The target is methylated-DNA--protein-cysteine methyltransferase from Shewanella, a DNA repair protein. Its site consists of an exposed β-strand, the adjoining turn and strand, and a neighbouring helix with nearby loops.

Target sequence: MSTTELILGNNPVAMASKSLATATGTLWLTASEKGLCSLRPIAPEKAYPAIETAAFAEAERWLQLAAEQLAQYFAGERQQFSVPLAPQGTAFQQAVWQQLLQIPFGQTASYGELAASMGKPTAARAVGAANGANKIAIIIPCHRVIGKQGSLTGYAWGLKMKQQLLTIEQS

The starting minibinder has 66 residues: SPPRFRHIIIPVANMSPEQKKRLEKLEKRAKRLGVEVELLKSKKMSKKAMDLVLDSVEKAFDELEQ

All structures and binding changes here are computed predictions, not measurements.

The binder's first strand pairs with the backbone of target Ser19 and Ala21. Its second strand meets the target helix at Gln64 and Glu68, and its second helix covers the target from Ala21 to Trp28. Each variant is built on the best design so far, called the baseline, and compared with it. Residues belong to the binder unless assigned to the target.

Under the replacement of leucine 52 to histidine, predicted binding is worse. Both side chains rest against target Ala23, whose methyl group probably suits leucine better than a polar ring. A new salt bridge from Glu38 to target Lys18 does not compensate.

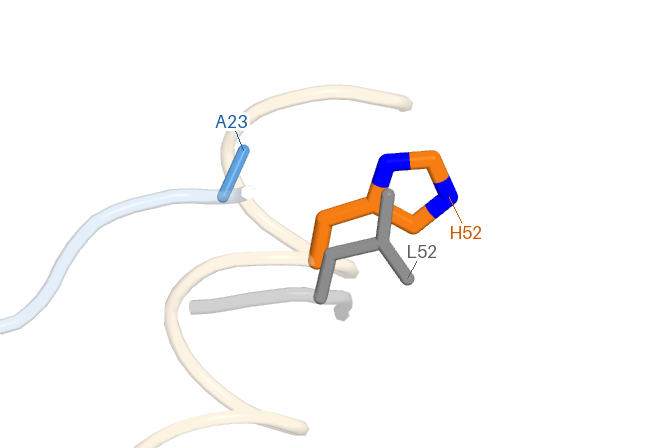
Leucine 52 to histidine beside target Ala23, with the old side chain gray, the new one orange and the target blue. Here and below, any dashes link polar atoms that lie close in one sampled model; the description keeps to bonds found in a majority of the models.

With valine 53 to glutamate, the binder is predicted to bind far more loosely. Valine sits against target Ala21 and Thr22, whereas the variant has no reliable placement. The likely cost is burying a charge where a small hydrophobic group fits.

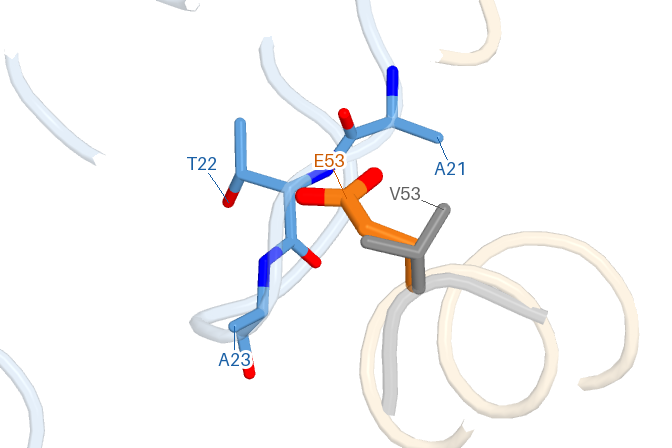
Valine 53 to glutamate, overlaid on the baseline pose near target Ala21, Thr22 and Ala23.

Carrying serine 42 to histidine, lysine 44 to arginine and valine 53 to leucine, the modelled complex appears far less stable. Its arrangement is uncertain. The original loop residues only graze the target, so crowding of target Ala21 and Thr22 by leucine is a plausible but unproven cause.

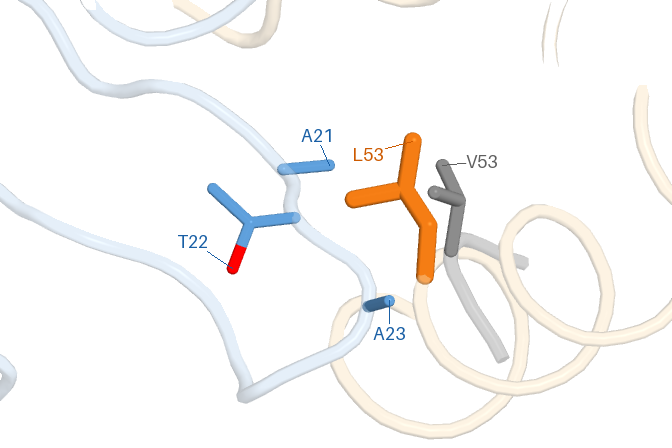
Valine 53 to leucine, overlaid on the baseline pose near target Ala21, Thr22 and Ala23.

With isoleucine 9 to arginine, proline 11 to alanine and alanine 49 to glycine in place, predicted binding is far weaker. No dependable pose emerges. In the baseline, Ile9 covers target Leu20 and Pro11 meets target Ala21, nonpolar contacts that a charge and a smaller residue may spoil.

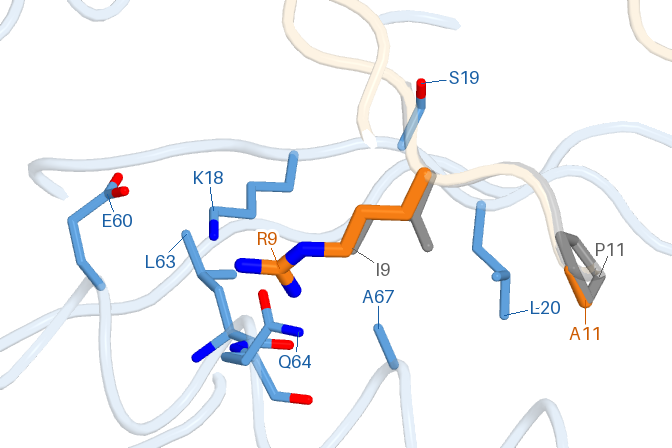
Isoleucine 9 to arginine and proline 11 to alanine, overlaid on the baseline pose near target Lys18, Leu20 and Gln64.

Under isoleucine 9 to lysine, proline 11 to glycine and glutamate 38 to methionine, computed binding is far worse. Again the binder cannot be placed with confidence. Besides putting a charge on the pairing strand, these replacements remove the carboxylate that hydrogen-bonds to target Gln64.

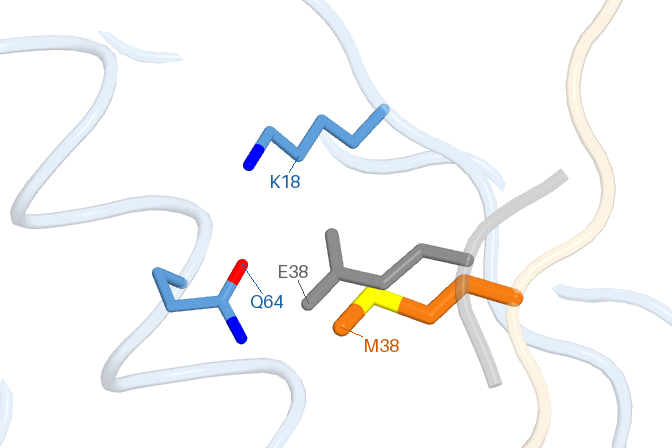
Glutamate 38 to methionine, overlaid on the baseline pose near target Lys18 and Gln64.

With arginine 6 to glutamine, lysine 43 to phenylalanine and alanine 60 to serine, the binder is expected to bind much like the baseline. Positions 6 and 43 stay peripheral. Ser60 trades packing against target Thr26 and Trp28 for a hydrogen bond to that threonine, perhaps an even exchange. The starting design remains the baseline.

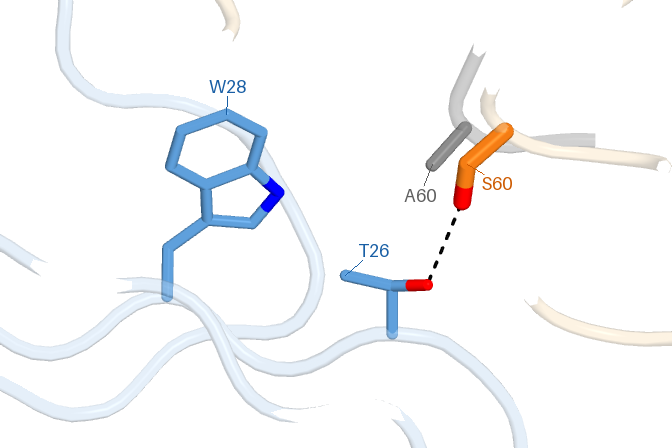
Alanine 60 to serine beside target Thr26 and Trp28.

Carrying phenylalanine 5 to leucine, the modelled complex appears more stable. Phenylalanine has no lasting contact, but leucine settles against target Trp28, suggesting that its smaller, branched shape fits the indole better. Pro3 also reaches target Lys46, although His7 loses its hydrogen bonds to target Ser19. This variant becomes the baseline.

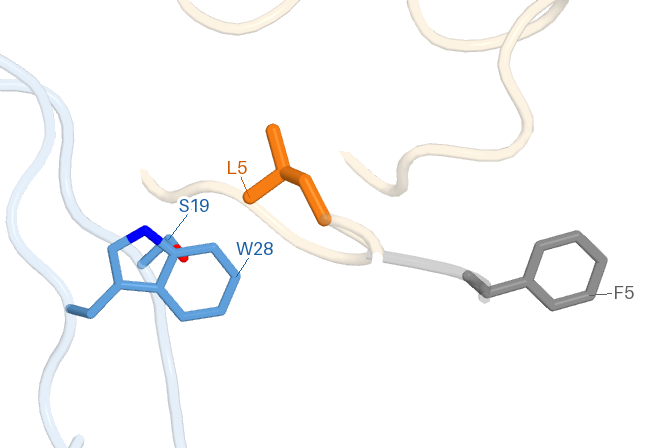
Phenylalanine 5 to leucine near target Ser19 and Trp28, with the old binder overlaid on the new pose.

With leucine 5 to phenylalanine, lysine 43 to glutamine and leucine 52 to arginine in place, predicted binding is far weaker. Phenylalanine does touch target Trp28 here, so contact alone is insufficient. Position 43 loses its backbone hydrogen bond to target Glu77, and Arg52 brings a charge to nonpolar target Ala23. Any of these replacements could contribute.

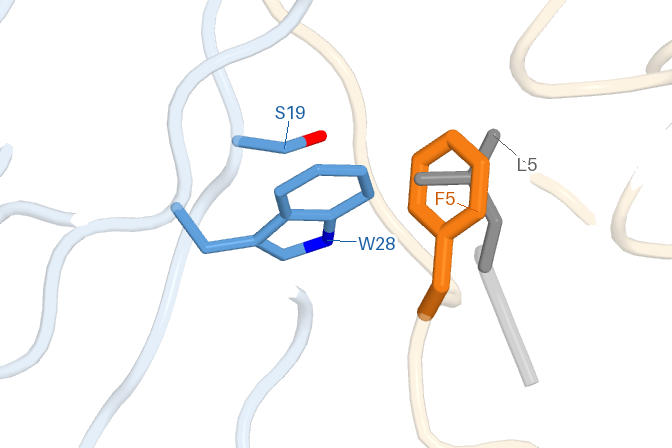
Leucine 5 to phenylalanine beside target Ser19 and Trp28.

Under isoleucine 9 to phenylalanine, glutamate 38 to arginine and leucine 52 to phenylalanine, computed binding is far worse. Phe9 keeps the strand pairing and additionally reaches target Leu63, Gln64 and Ala67, while Arg38 and Phe52 keep their partners. However, Ile8 leaves target Ala21 and Ser56 loses a hydrogen bond to target Thr26, so the added bulk may unseat the binder.

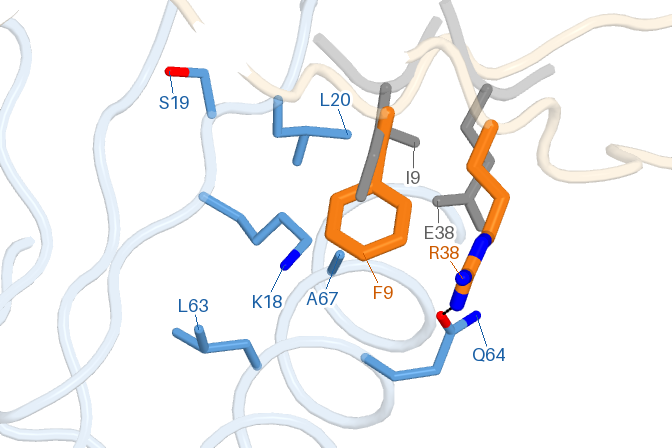
Isoleucine 9 to phenylalanine and glutamate 38 to arginine near target Lys18, Leu20, Leu63, Gln64 and Ala67.

With leucine 5 to isoleucine, isoleucine 10 to alanine and lysine 44 to arginine, the binder is predicted to bind far more loosely. Position 5 loses target Trp28, and position 44 loses target Glu77. Ile10 hardly meets the target, but shortening it may weaken the binder's own packing.

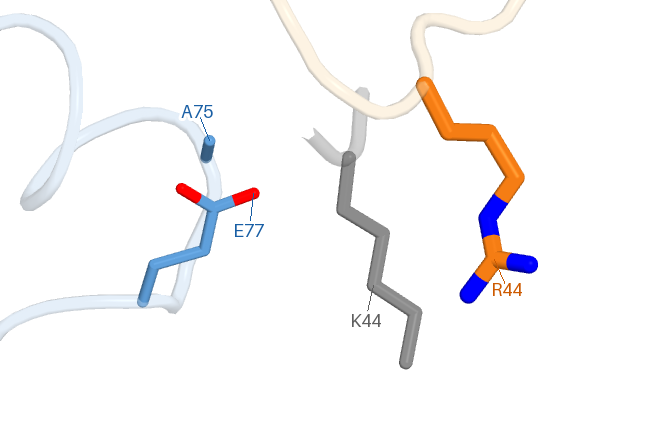
Lysine 44 to arginine near target Ala75 and Glu77.

Carrying arginine 4 to glycine, leucine 5 to methionine and glutamate 38 to lysine, the modelled complex appears less stable. Methionine retains contact with target Trp28, and Arg4 has little contact to lose. Lys38 gives up the hydrogen bond to target Gln64 and may be unwelcome near target Lys18.

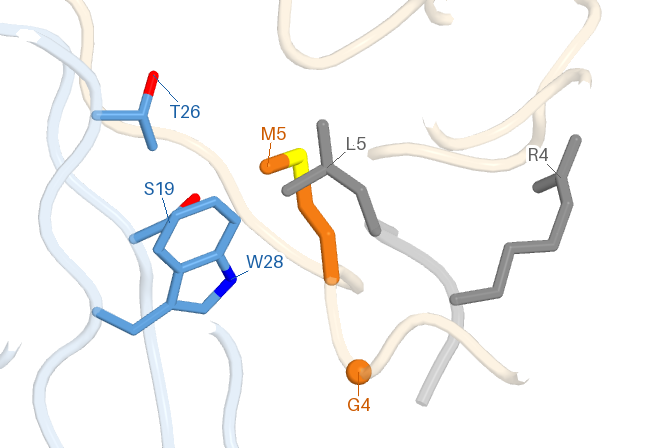
Leucine 5 to methionine and arginine 4 to glycine near target Ser19, Thr26 and Trp28.

With isoleucine 10 to alanine, leucine 40 to glutamine and alanine 49 to tyrosine in place, predicted binding is far weaker. Gln40 still lies against target Glu68, and Tyr49 gains target Ala23 and Phe74. As in the earlier Ala10 variant, Pro11 slips off target Ala21, suggesting that Ile10 helps position the strand.

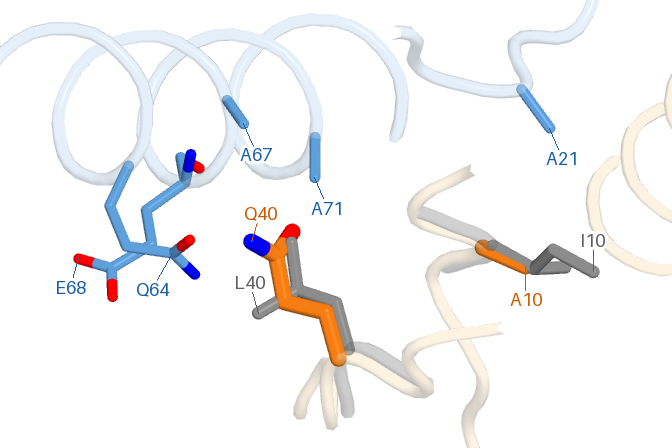
Leucine 40 to glutamine and isoleucine 10 to alanine near target Ala21, Glu68 and Ala71.

Under histidine 7 to threonine, serine 42 to leucine and serine 56 to alanine, computed binding is better. Threonine, a good strand former, restores the hydrogen bonds to target Ser19, and Leu42 adds nonpolar contact with target Ala71. Ala56 lacks serine's hydroxyl but stays against target Gly25 and bonds to target Thr26 through its backbone. Arg6 also gains a salt bridge to target Glu60. The replacements enter the baseline together, their separate effects unknown.

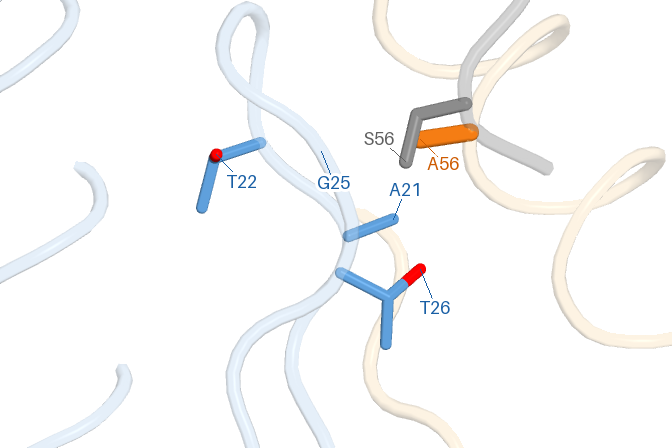
Serine 56 to alanine beside target Thr22, Gly25 and Thr26.

With glutamate 38 to arginine, leucine 52 to glutamine and valine 53 to serine, the binder is expected to bind far more loosely. In this baseline Glu38 forms a salt bridge with target Lys18, and arginine puts like charges together instead. Ser53 loses target Thr22, and Thr7 unpairs from target Ser19. Repulsion and poorer hydrophobic packing probably combine.

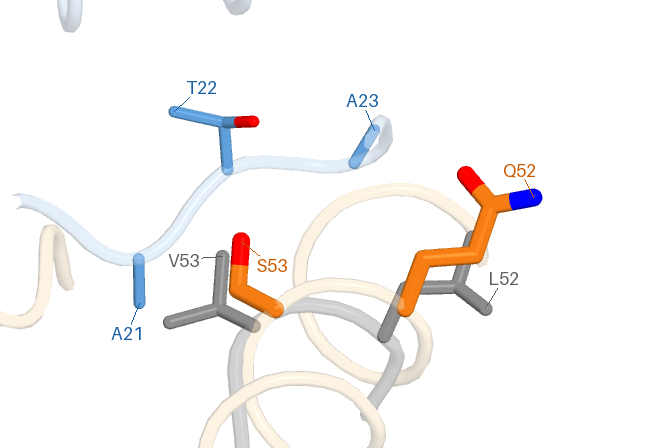
Valine 53 to serine and leucine 52 to glutamine beside target Ala21, Thr22 and Ala23.

Carrying leucine 5 to phenylalanine, threonine 7 to tyrosine and leucine 52 to tryptophan, the modelled complex appears far less stable. Trp52 keeps target Ala23, but Phe5 leaves target Trp28 and Tyr7 loses backbone pairing with target Ser19. The aromatic rings may be too bulky for a close fit.

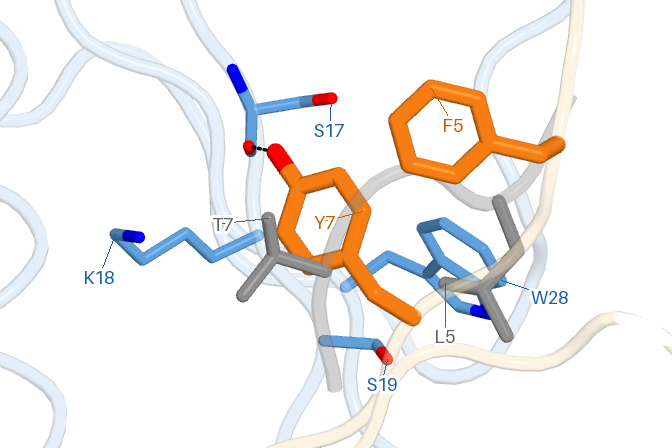
Threonine 7 to tyrosine and leucine 5 to phenylalanine near target Lys18, Ser19 and Trp28.

With arginine 6 to valine, lysine 44 to phenylalanine and valine 53 to isoleucine in place, predicted binding is weaker. The salt bridge to target Glu60 disappears, while Phe44 remains marginal. Ile53 keeps target Thr22 but loses target Ala21, hinting that even one extra carbon fits poorly.

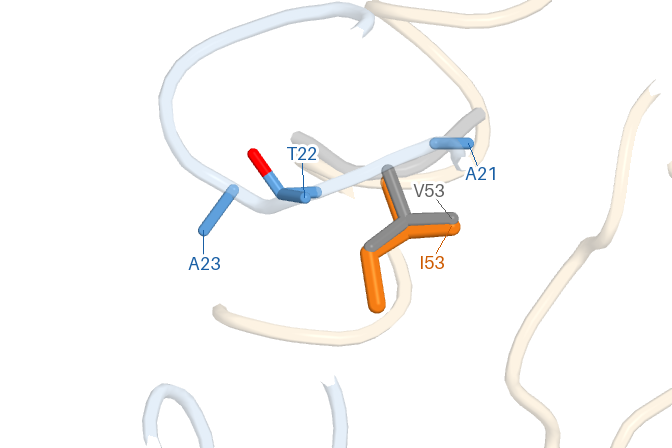
Valine 53 to isoleucine beside target Ala21, Thr22 and Ala23.

Under arginine 4 to glycine, computed binding is essentially unaffected. Both residues merely brush the target around Trp28, and the baseline keeps arginine. The earlier loss involving Gly4 therefore more likely comes from Met5 or Lys38.

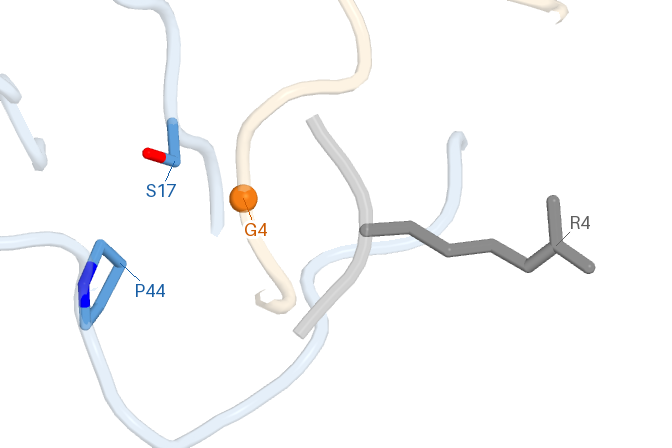
Arginine 4 to glycine near target Ser17 and Pro44, with the old binder overlaid on the new pose.

With leucine 5 to tyrosine, threonine 7 to serine and leucine 42 to asparagine, the binder is predicted to bind more loosely. Tyr5 misses target Trp28, and Ser7 preserves strand pairing but loses contact with target Lys18. Asn42 hydrogen-bonds to the backbone of target Ala71, apparently too little to offset the lost packing.

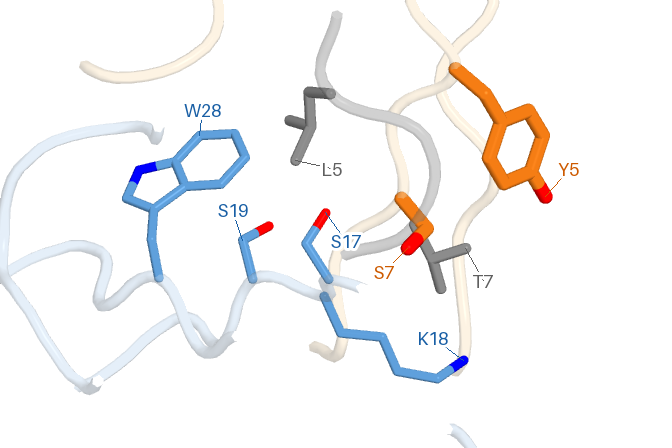
Threonine 7 to serine and leucine 5 to tyrosine near target Lys18, Ser19 and Trp28.

Carrying leucine 40 to phenylalanine, alanine 60 to valine and leucine 64 to alanine, the modelled complex appears more stable. Phe40 spreads along the target helix from Glu68 to Ala71 and Gln72, and Val60 fits against target Thr26 and Trp28. Position 64 has no persistent contact before or after. Fuller packing at positions 40 and 60 is the likely explanation, though neither is tested alone, and all three replacements are kept.

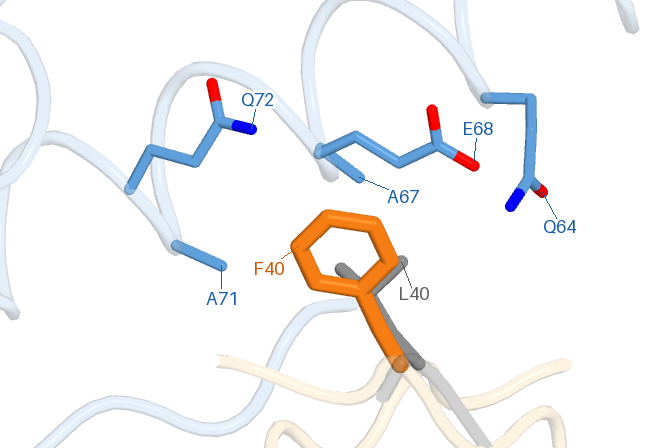
Leucine 40 to phenylalanine beside target Glu68, Ala71 and Gln72.

This variant is the best overall, with predicted binding far better than at the start. It carries Leu5, Thr7, Phe40, Leu42, Ala56, Val60 and Ala64.

Its sequence is: SPPRLRTIIIPVANMSPEQKKRLEKLEKRAKRLGVEVELFKLKKMSKKAMDLVLDAVEKVFDEAEQ

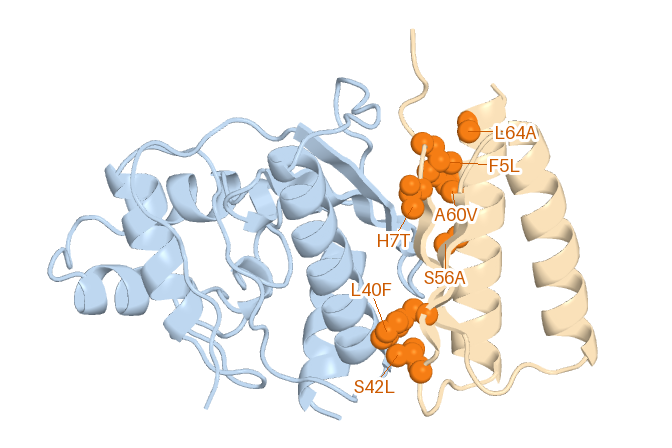
The final complex, with the target pale blue, the binder pale orange and side chains that differ from the start as orange spheres.

For this target, the predictions favor a binder strand paired with target Ser19 and Ala21, bearing β-branched Thr7 and Ile9, followed by Ile10 and Pro11. On one side, they favor aliphatic residues of matched size: Leu5 and Val60 on target Trp28, Leu52 on target Ala23, Val53 on target Ala21 and Thr22, and small Ala56 on target Gly25. On the other, the target helix accepts larger hydrophobic groups, Phe40 and Leu42, around its Ala71. Complementary charges complete the interface, Arg6 with target Glu60 and Glu38 with target Lys18.

Single replacements argue against glutamate at position 53, histidine at 52 and phenylalanine at 5. Combined replacements argue, less firmly, against positive charge at 9 or 38, aromatic bulk at 7, 9 or 52, shortening Ile10 and enlarging Val53. Added contacts appear most useful when the close fit along the target's strand and turn is preserved.